A loop-borne tyrosine stood out in an otherwise largely helical site on SlyA, a transcriptional regulator from Methanobrevibacter woesei. A 63-residue minibinder was varied against this target, each trial modifying the best design so far, termed the incumbent. Nothing was measured experimentally: all structures and binding effects were computational predictions.

Target sequence: MDNFDEKPFGALLAALKKNQHKFLNDRLKKDDLTTMQAVFLIKIHVQDCCSQKDLADYFYVNKGTVAKYLRDLEDKGFVTRERIPENRRQYKLKCTEKAIDIMATFKEINEEWEQKVGLNELGHDFVEKFRKLTVNSVKLNEEEL

Starting binder sequence: SRLRLSDEEIRFLIWFLMWFRMVILDEMDENSDLSEEERRRRREQVQRQMASHERLFERLMRS

A model of the two together, with the target as the first chain:
């Protein structure tokens, strides 16, 4: 119990998740993005007619903070706003080509992390067992729905 | 604009978006400023939105 190899499984999960997040965050900073701004770009890209309110609601961030992040993203050339022809009091957000190019790298960054931590070397059998554990955990909680 | 990204890249981006929502939930659980009921409501909202994102993903794969 007193060394890293004897830590509970849950503690290992928490450490793995936190360190994966740190790796992604450090790589995003090289593109002048915070993690919150990166997920804003993703949300804007995958949701038709995404608004500032949609971002505030989805990420639990107040409207003033969303406006500051979006202004910075606009200034950096990642996002534009378009008036909705049917309702000129509303805007829809849109990712630029620059944002799409950066988002295309996110999968590669994650694949680099997986390779560097040795996930590929552990092989398909490890991933399959982890998947089964995950499915069992989800099923256990579905009884309360 | 989705034509500029492969189906595989979009699938990853949707996964990343859903994963980050779980990071937010974990941070809220570690933050003692929120009430138990408020944390529960936000967790339930995230889970409903995850199901909606899975349906969006299925539609994108069929197009």
């Amino acid at each position: 119990m007193d060394n890293f190899d004897e830590k509970p499984f849950g503690a290992l999960l928490a450490a793995l998740k936190k360190n994966q997040h740190k790796f992604l965050n450090d790589r995003l900073k090289k593109d002048d993005l915070t993690t919150m701004q990166a997920v804003f770009l993703i949300k804007i890209h995958v949701q038709d007619c995404c608004s500032q309110k949609d971002l505030a609601d989805y990420f639990y961030v107040n409207k003033g903070t969303v406006a500051k992040y979006l202004r910075d993203l606009e200034d950096k050339g990642f996002v534009t706003r378009e008036r909705i022809p049917e309702n000129r009091r509303q805007y829809k957000l849109k990712c630029t080509e620059k944002a799409i190019d950066i988002m295309a790298t996110f999968k590669e960054i994650n694949e680099e992390w997986e390779q560097k931590v040795g996930l590929n070397e552990l092989g398909h059998d490890f991933v399959e067992k982890f998947r089964k554990l995950t499915v069992n955990s989800v099923k256990l909680n579905e009884e309360e729905l | 604009s989705r034509l500029r990204l492969s189906d595989e890249e979009i699938r990853f981006l949707i996964w990343f978006l859903m994963w980050f929502r779980m990071v937010i939930l974990d941070e809220m659980d570690e933050n003692s400023d929120l009430s138990e009921e408020e944390r529960r409501r936000r967790r339930e909202q995230v889970q409903r939105q995850m199901a909606s994102h899975e349906r969006l993903f299925e539609r994108l794969m069929r197009s």

## Trial 1

Ile24Gln altered the first helix of the starting binder, which could not be placed reliably on the target. For predicted binding, the replacement was highly beneficial, and the variant became the incumbent. Gln24 hydrogen-bonded to the backbone of target Phe59. Its amide, offering a bond that isoleucine's side chain cannot make, may have helped settle the binder in one orientation.

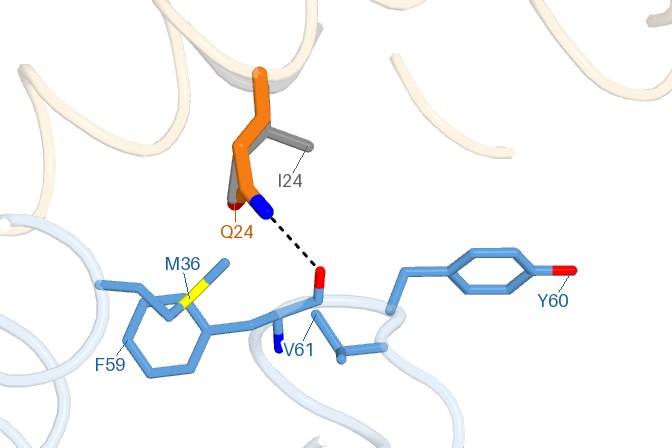
Ile24Gln near target Met36, Phe59, Tyr60 and Val61, with the old side chain gray, the new one orange and target residues blue. These views use one predicted model apiece and draw its polar contacts as dashes; the discussion ignores those that don't recur across predictions.

## Trial 2

Phe12His changed a first-helix ring that lay against target Phe106, Lys107 and Asn110. The replacement appeared to leave predicted affinity much lower, and it was discarded. His12 reached only Lys107, while binder Phe16 and Leu17 lost contact with target Leu24 and Lys43, respectively. A smaller, more polar ring probably covered this partly aromatic patch poorly.

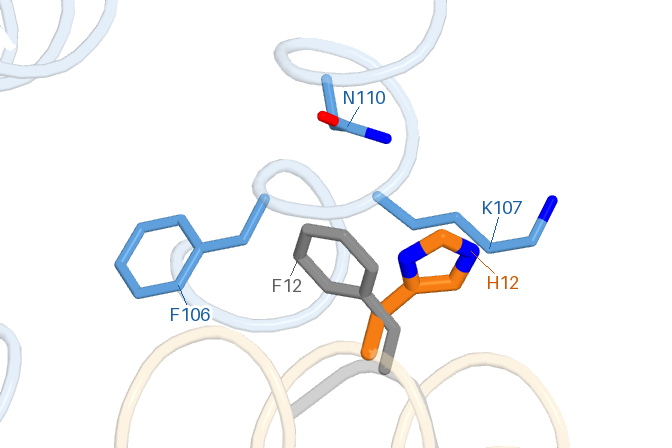
Phe12His with target Phe106, Lys107 and Asn110.

## Trial 3

Gln49Asn shortened a second-helix residue that touched target Tyr58 and hydrogen-bonded to its backbone. Compared with the incumbent, the variant showed a large loss of computed affinity and was dropped. Asn49 still touched Tyr58 but lacked the bond. Asparagine carries the same amide on a chain one methylene shorter, so reach may have mattered.

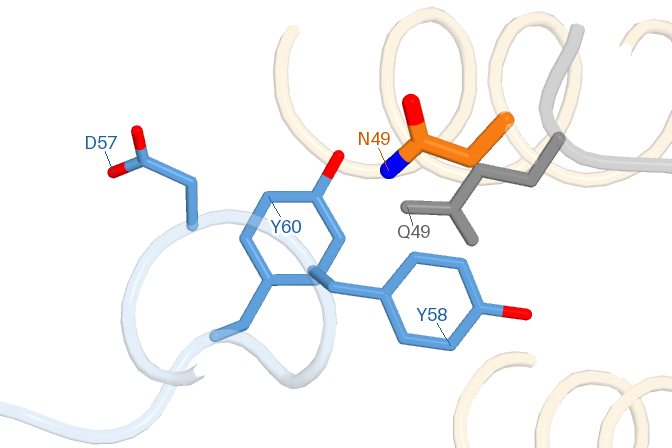
Gln49Asn with target Asp57, Tyr58 and Tyr60.

## Trial 4

Leu3Ser, Trp19Asp and Arg21Leu were combined. Leu3, in the binder's N-terminal loop, had no lasting partner. In the first helix, Trp19 lay against target Gln20, His21 and Leu24, bonding to Gln20, while Arg21 touched target Tyr58 and Phe59 and bonded to the Tyr58 backbone. The variant was predicted to bind more strongly than the incumbent and succeeded it.

Asp19 formed a salt bridge with target Lys17, which binder Asp26 relinquished, and a hydrogen bond with target His21. The Ser3 backbone bonded to target Glu97. Leu21 stayed against Tyr58, whose backbone now bonded to binder Arg42. An acid plausibly suited the lysine and histidine, but no replacement could be credited individually.

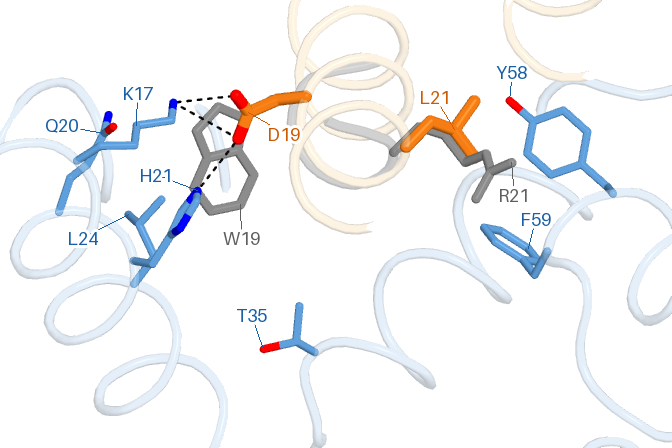
Trp19Asp and Arg21Leu with target Lys17, Gln20, His21, Leu24, Thr35, Tyr58 and Phe59.

## Trial 5

Ser3Glu, Phe12Asp and Gln45Arg were introduced together. Ser3 had bonded to target Glu97, Phe12 had covered the target's Phe106 patch, and second-helix Gln45 had bonded to the backbone of target Asp57. For predicted binding, the set was very harmful and was rejected. Glu3 sat near the like-charged Glu97, Asp12 only grazed target Lys107, and Arg45 rested on target Tyr60. Charge repulsion and loss of the ring were both plausible causes.

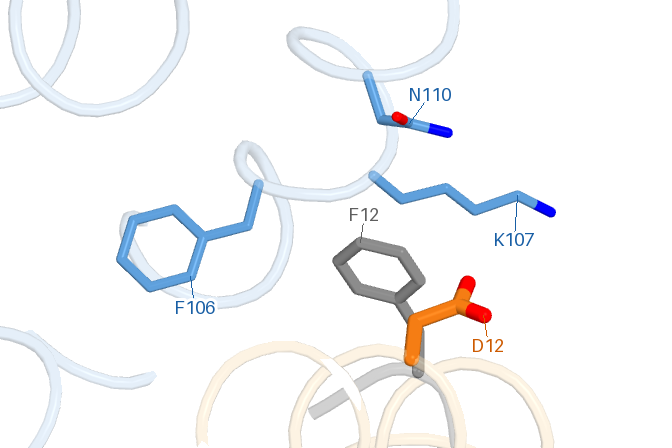
Phe12Asp with target Phe106, Lys107 and Asn110.

## Trial 6

Gln49Asn was applied to the newer incumbent, where Gln49 still touched target Tyr58 and bonded to its backbone. It seemed to leave modelled affinity far lower and was not kept. This time Asn49 retained both interactions, although binder Arg42 lost its bond to the same backbone. The contacts did not readily explain so large an effect.

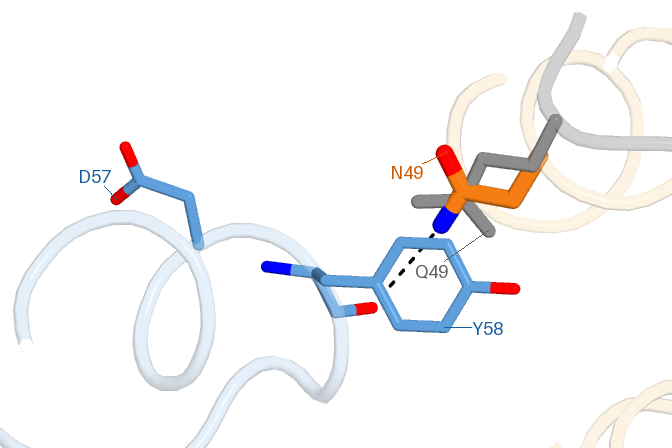
Gln49Asn with target Asp57 and Tyr58.

## Trial 7

Leu13Ile was paired with Gln45Asp. First-helix Leu13 had nestled against target Ile42, Met103 and Phe106, and Gln45 had bonded to the target Asp57 backbone. Relative to the incumbent, predicted affinity fell steeply, and neither change was retained. Ile13 lost Phe106, while Asp45 lost the bond and scarcely met target Tyr60. Aspartate's side chain cannot ordinarily donate a hydrogen bond, which may have contributed, but the two effects were not separated.

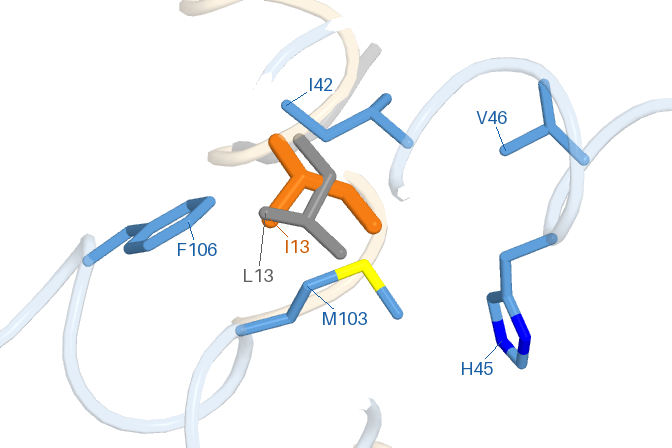
Leu13Ile with target Ile42, His45, Val46, Met103 and Phe106.

## Trial 8

Leu13Ile, in the target's Ile42, Met103 and Phe106 cluster, was next joined by Gln49Asn, beside target Tyr58. The variant was computed to bind far less strongly than the incumbent, which stayed. The binder shifted, and Ile13 kept all of leucine's partners. Asn49 merely brushed Tyr58, and binder Arg42 and Gln45 lost their bonds to the target backbone. Given Trial 6, Gln49Asn could have accounted for the decline.

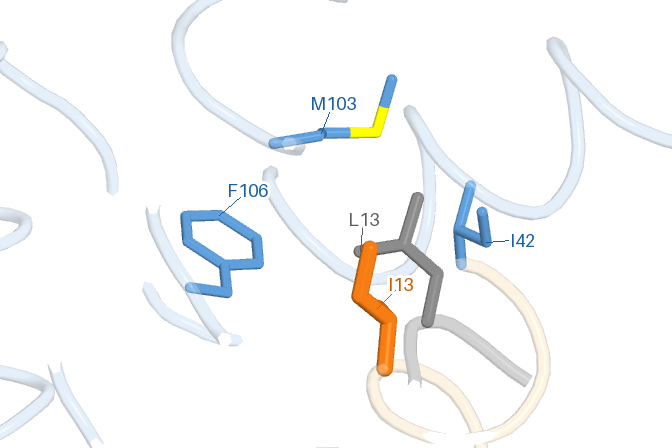
Leu13Ile with target Ile42, Met103 and Phe106.

## Trial 9

Leu13Ile, in the same hydrophobic cluster, was combined with His53Leu, which replaced a second-helix residue that touched and hydrogen-bonded to target Tyr58. For predicted binding, the pair was beneficial, and both were carried forward.

The binder moved on the target. Ile13 preserved its contacts, Leu53 lay against target Val39 and Phe59, and binder Leu5 gained packing and a backbone hydrogen bond with target His45. Binder Arg2 exchanged target Asp101 and Ala104 for Ile100. In this arrangement, binder Gln49 faced target Met36 and Phe59, and Gln45 bonded to the backbone of target Tyr60. Nonpolar burial by Leu53 was a plausible benefit, although it was never tested alone.

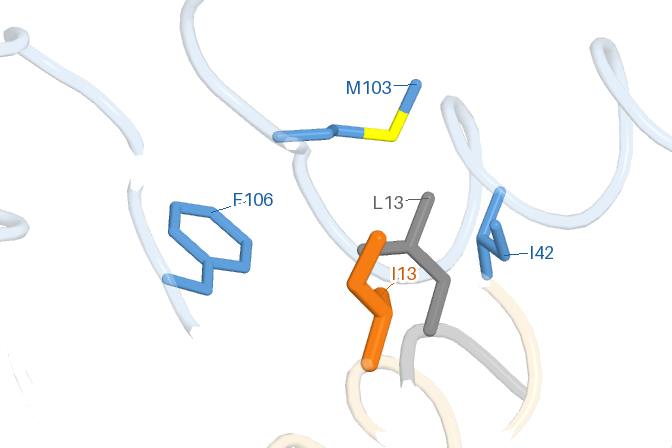
Leu13Ile with target Ile42, Met103 and Phe106.

## Trial 10

Ile10Glu, Gln45Asp and Gln49Asn were made together. First-helix Ile10 had contacted target Ile42, His45 and Val46, while the glutamines had bonded to the backbones of target Tyr60 and Phe59, respectively. The set appeared to leave predicted affinity much lower and was abandoned. Glu10 lost Ile42, Asp45 had no persistent contact, and Asn49 touched only target Met36. Placing a charge on a largely nonpolar surface and shortening both glutamines may each have been costly.

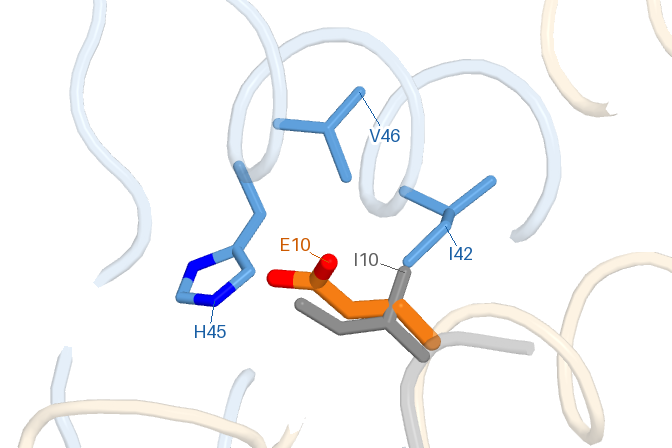
Ile10Glu with target Ile42, His45 and Val46.

## Trial 11

Arg39Lys, at a second-helix position with no stable target contact, accompanied Gln49Asn, whose glutamine touched target Met36 and Phe59 and bonded to the latter's backbone. Against the incumbent, the variant showed a large drop in computed affinity and was set aside. Lys39 remained unengaged, and Asn49 kept only Met36. Binder Gln45 lost its bond to target Tyr60, and Leu53 parted from Phe59, suggesting that shortening residue 49 disturbed its neighbours.

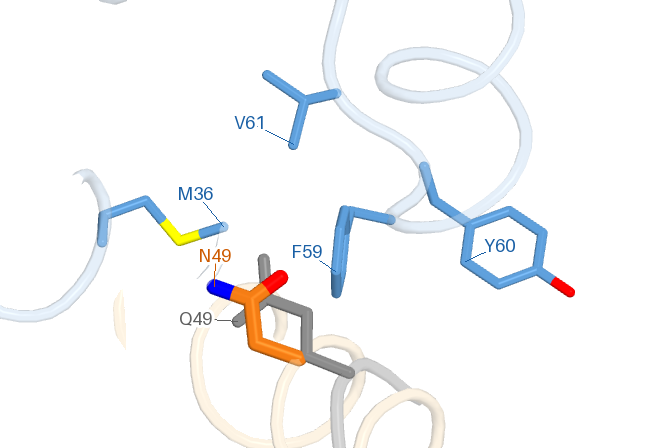
Gln49Asn with target Met36, Phe59, Tyr60 and Val61.

## Trial 12

Glu8Ser removed a first-helix carboxylate that lay against target Lys107 and formed a salt bridge with it. The variant was predicted to bind about as strongly as the incumbent, which remained in place. Ser8 hardly reached Lys107. The bridge apparently contributed little, perhaps because water competed for both charges.

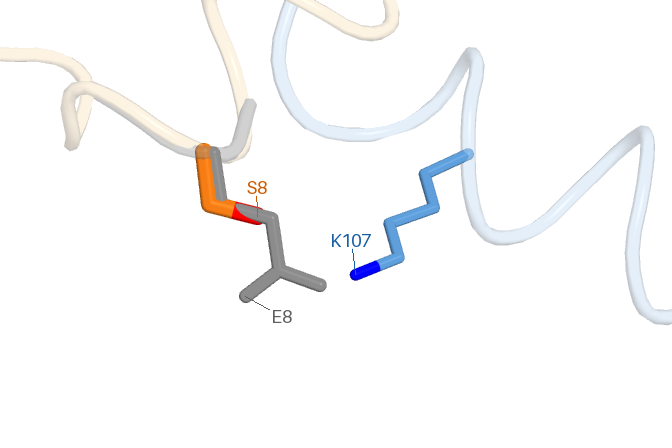
Glu8Ser with target Lys107.

## Trial 13

Ile10Leu, Leu17Asn and Ser52Leu spanned both binder helices. Ile10 had touched target Ile42, His45 and Val46, and Leu17 target Ala38 and Val39. Ser52 had lain against target Tyr58 and Phe59, hydrogen-bonding to Tyr58. For modelled binding, the combination was harmful and was not adopted.

Leu10 lost Val46, Asn17 bonded to target Thr35 in place of its nonpolar contacts, and Leu52 traded Tyr58 for target Met36 and Val39 while keeping Phe59. Binder Phe20 also left target Leu24, Asn25 and Leu28. The new contacts seemingly failed to repay these losses.

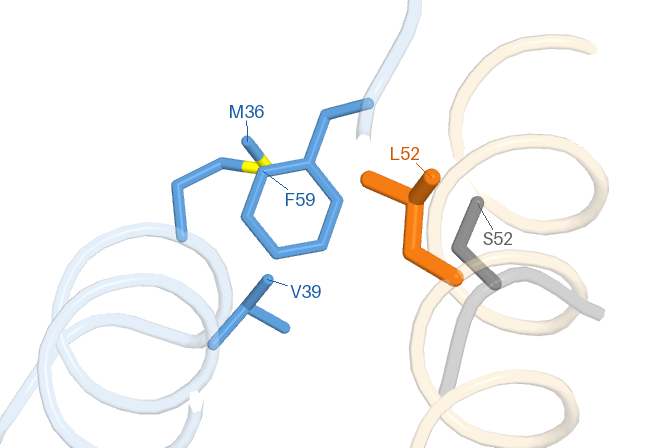
Ser52Leu with target Met36, Val39 and Phe59, the old binder superimposed on the new pose.

## Trial 14

Asp26Glu lengthened a first-helix residue now lacking a regular partner, while Gln49Asn shortened the residue bonded to the target Phe59 backbone. The pair seemed to leave computed affinity far lower, and the incumbent stood. Glu26 found no partner either, and Asn49 retained only target Met36. Binder Arg55 and Leu56 gained hydrogen bonds to target Tyr58, but these apparently did not offset the interactions lost with target Phe59 and Tyr60.

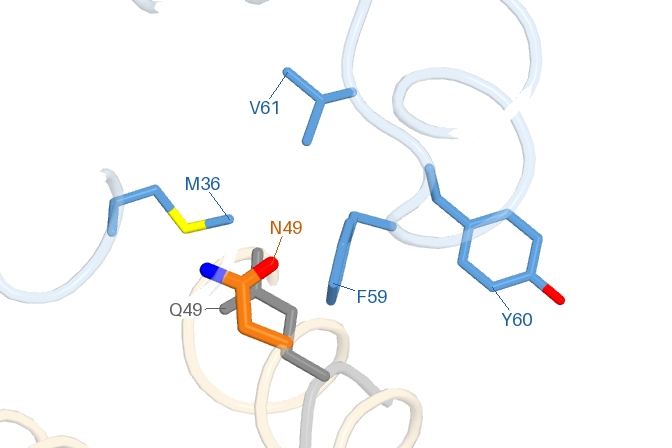
Gln49Asn with target Met36, Phe59, Tyr60 and Val61.

## Trial 15

Arg2Glu and Ser3Gly, in the N-terminal loop, were combined with Ile10Tyr. Arg2 had rested on target Ile100, Ser3 had skimmed target His45 and Ile100, and Ile10 had contacted target Ile42, His45 and Val46. Compared with the incumbent, the variant lost predicted affinity and was discarded.

Tyr10 kept isoleucine's partners, and both it and the Gly3 backbone bonded to His45. However, Glu2 disengaged, and binder Leu5 lost target His45 and Met103. Displacement of Leu5 may have outweighed the added bonds, though the responsible replacement was unclear.

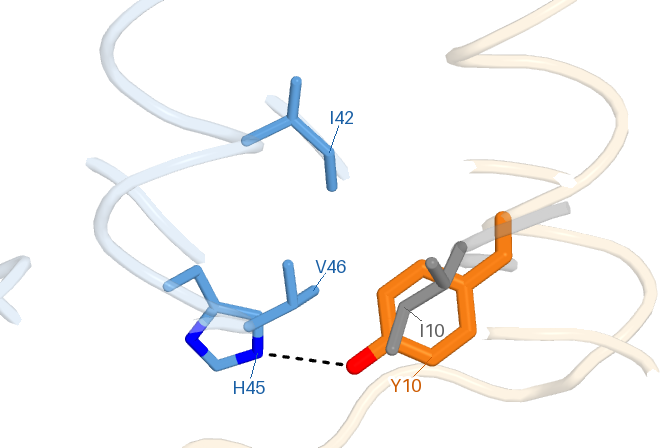
Ile10Tyr with target Ile42, His45 and Val46.

## Trial 16

Gln49Asn was tested alone on this incumbent, where the glutamine touched target Met36 and Phe59 and bonded to the Phe59 backbone. The variant was predicted to bind much less strongly and was rejected. Asn49 and binder Leu53 both lost Phe59, and binder Gln45 moved its bond from the target Tyr60 backbone to that of Phe59. Glutamine's extra length probably helped seat the second helix, and this replacement alone could have explained Trials 10, 11 and 14.

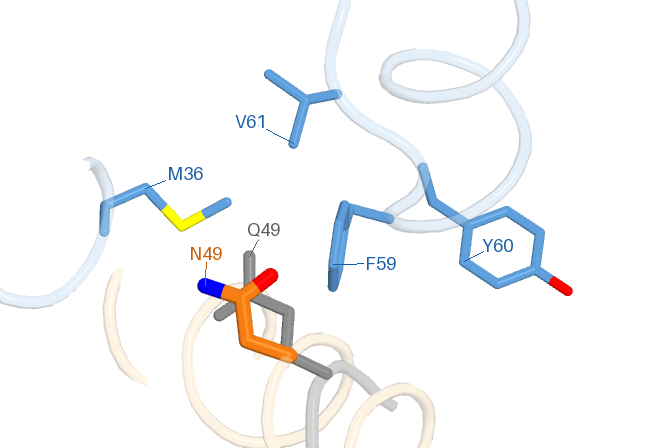
Gln49Asn with target Met36, Phe59, Tyr60 and Val61.

## Trial 17

Asn31Asp, in a binder loop without sustained target contact, was paired with Gln49Asn, beside target Met36 and Phe59. For predicted binding, the pair was very harmful and was not kept. Asp31 stayed unengaged, Asn49 and binder Leu53 again lost Phe59, and binder Gln45 lost its bond to target Tyr60. The added charge evidently did not rescue the shorter amide.

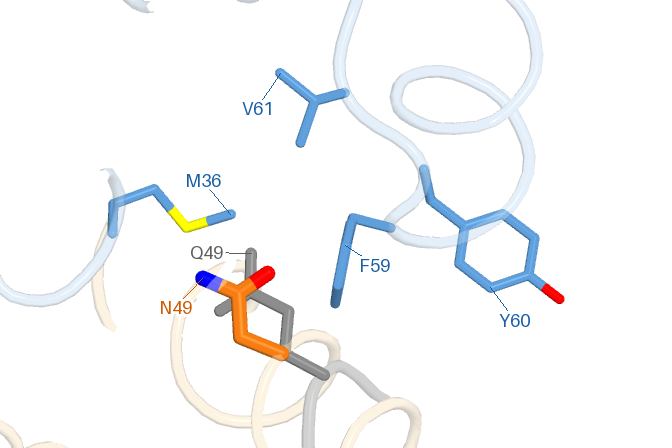
Gln49Asn with target Met36, Phe59, Tyr60 and Val61.

## Trial 18

Ile10Met, Phe12Asp and Leu21Thr all altered the first helix. Ile10 had touched target Ile42, His45 and Val46, Phe12 target Phe106, Lys107 and Asn110, and Leu21 target Thr35. The set appeared to leave predicted affinity much lower and was dropped. No reliable complex emerged, so new contacts could not be assigned. Trial 2 made loss of the Phe12 ring a likely, though unproven, contributor.

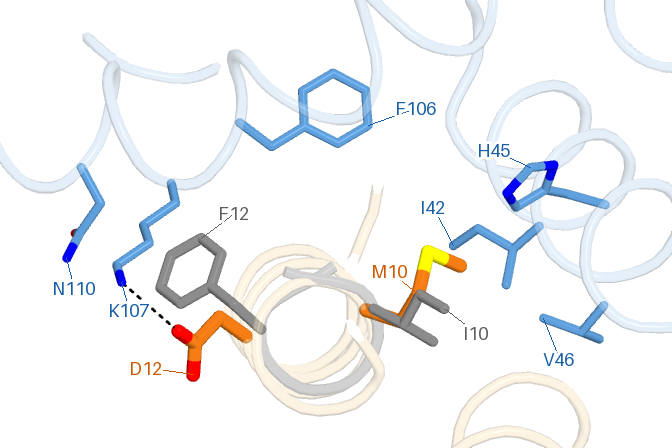
Ile10Met and Phe12Asp with target Ile42, His45, Val46, Phe106, Lys107 and Asn110.

## The final design and the target's preferences

The best design came from Trial 9 and carried Leu3Ser, Leu13Ile, Trp19Asp, Arg21Leu, Ile24Gln and His53Leu. It had a confidently modelled interface and was predicted to bind far better than the starting binder.

Final binder sequence: SRSRLSDEEIRFIIWFLMDFLMVQLDEMDENSDLSEEERRRRREQVQRQMASLERLFERLMRS

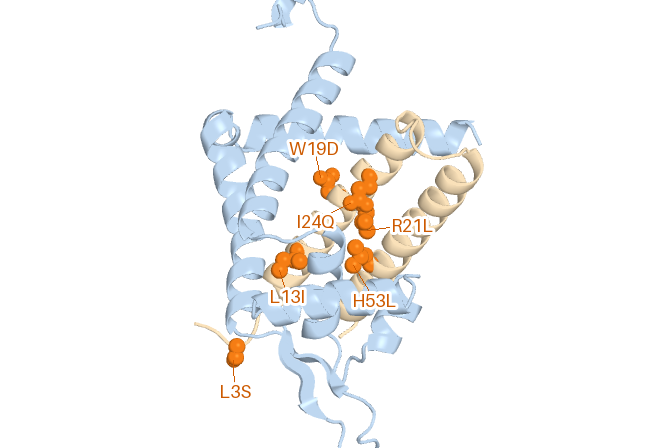
The final complex, with the target pale blue, the binder pale orange and side chains differing from the start as orange spheres.

The predictions favored a largely nonpolar first helix. Binder Phe12 covered target Phe106, Ile10 and Ile13 met target Ile42 and its neighbours, Leu17 met target Ala38 and Val39, and Phe16 and Phe20 met target Leu24. In the preceding loop, Leu5 lay against target His45 and Met103. Polar groups fitted where they had partners: Asp19 at target Lys17, and Gln24, which ended up bonded to target Thr35. The Glu8 salt bridge appeared dispensable.

On the second helix, the predictions favored glutamines at 45 and 49 and serine at 52, bonding to the target backbone from Tyr58 to Tyr60, with Leu53 against target Val39 and Phe59. The clearest changes to avoid, each tested alone, were asparagine at 49 and histidine at 12. Acids at binder positions 2, 3, 10, 12 and 45, and asparagine at 17, were disfavored only in combinations, so their individual predicted costs remained uncertain.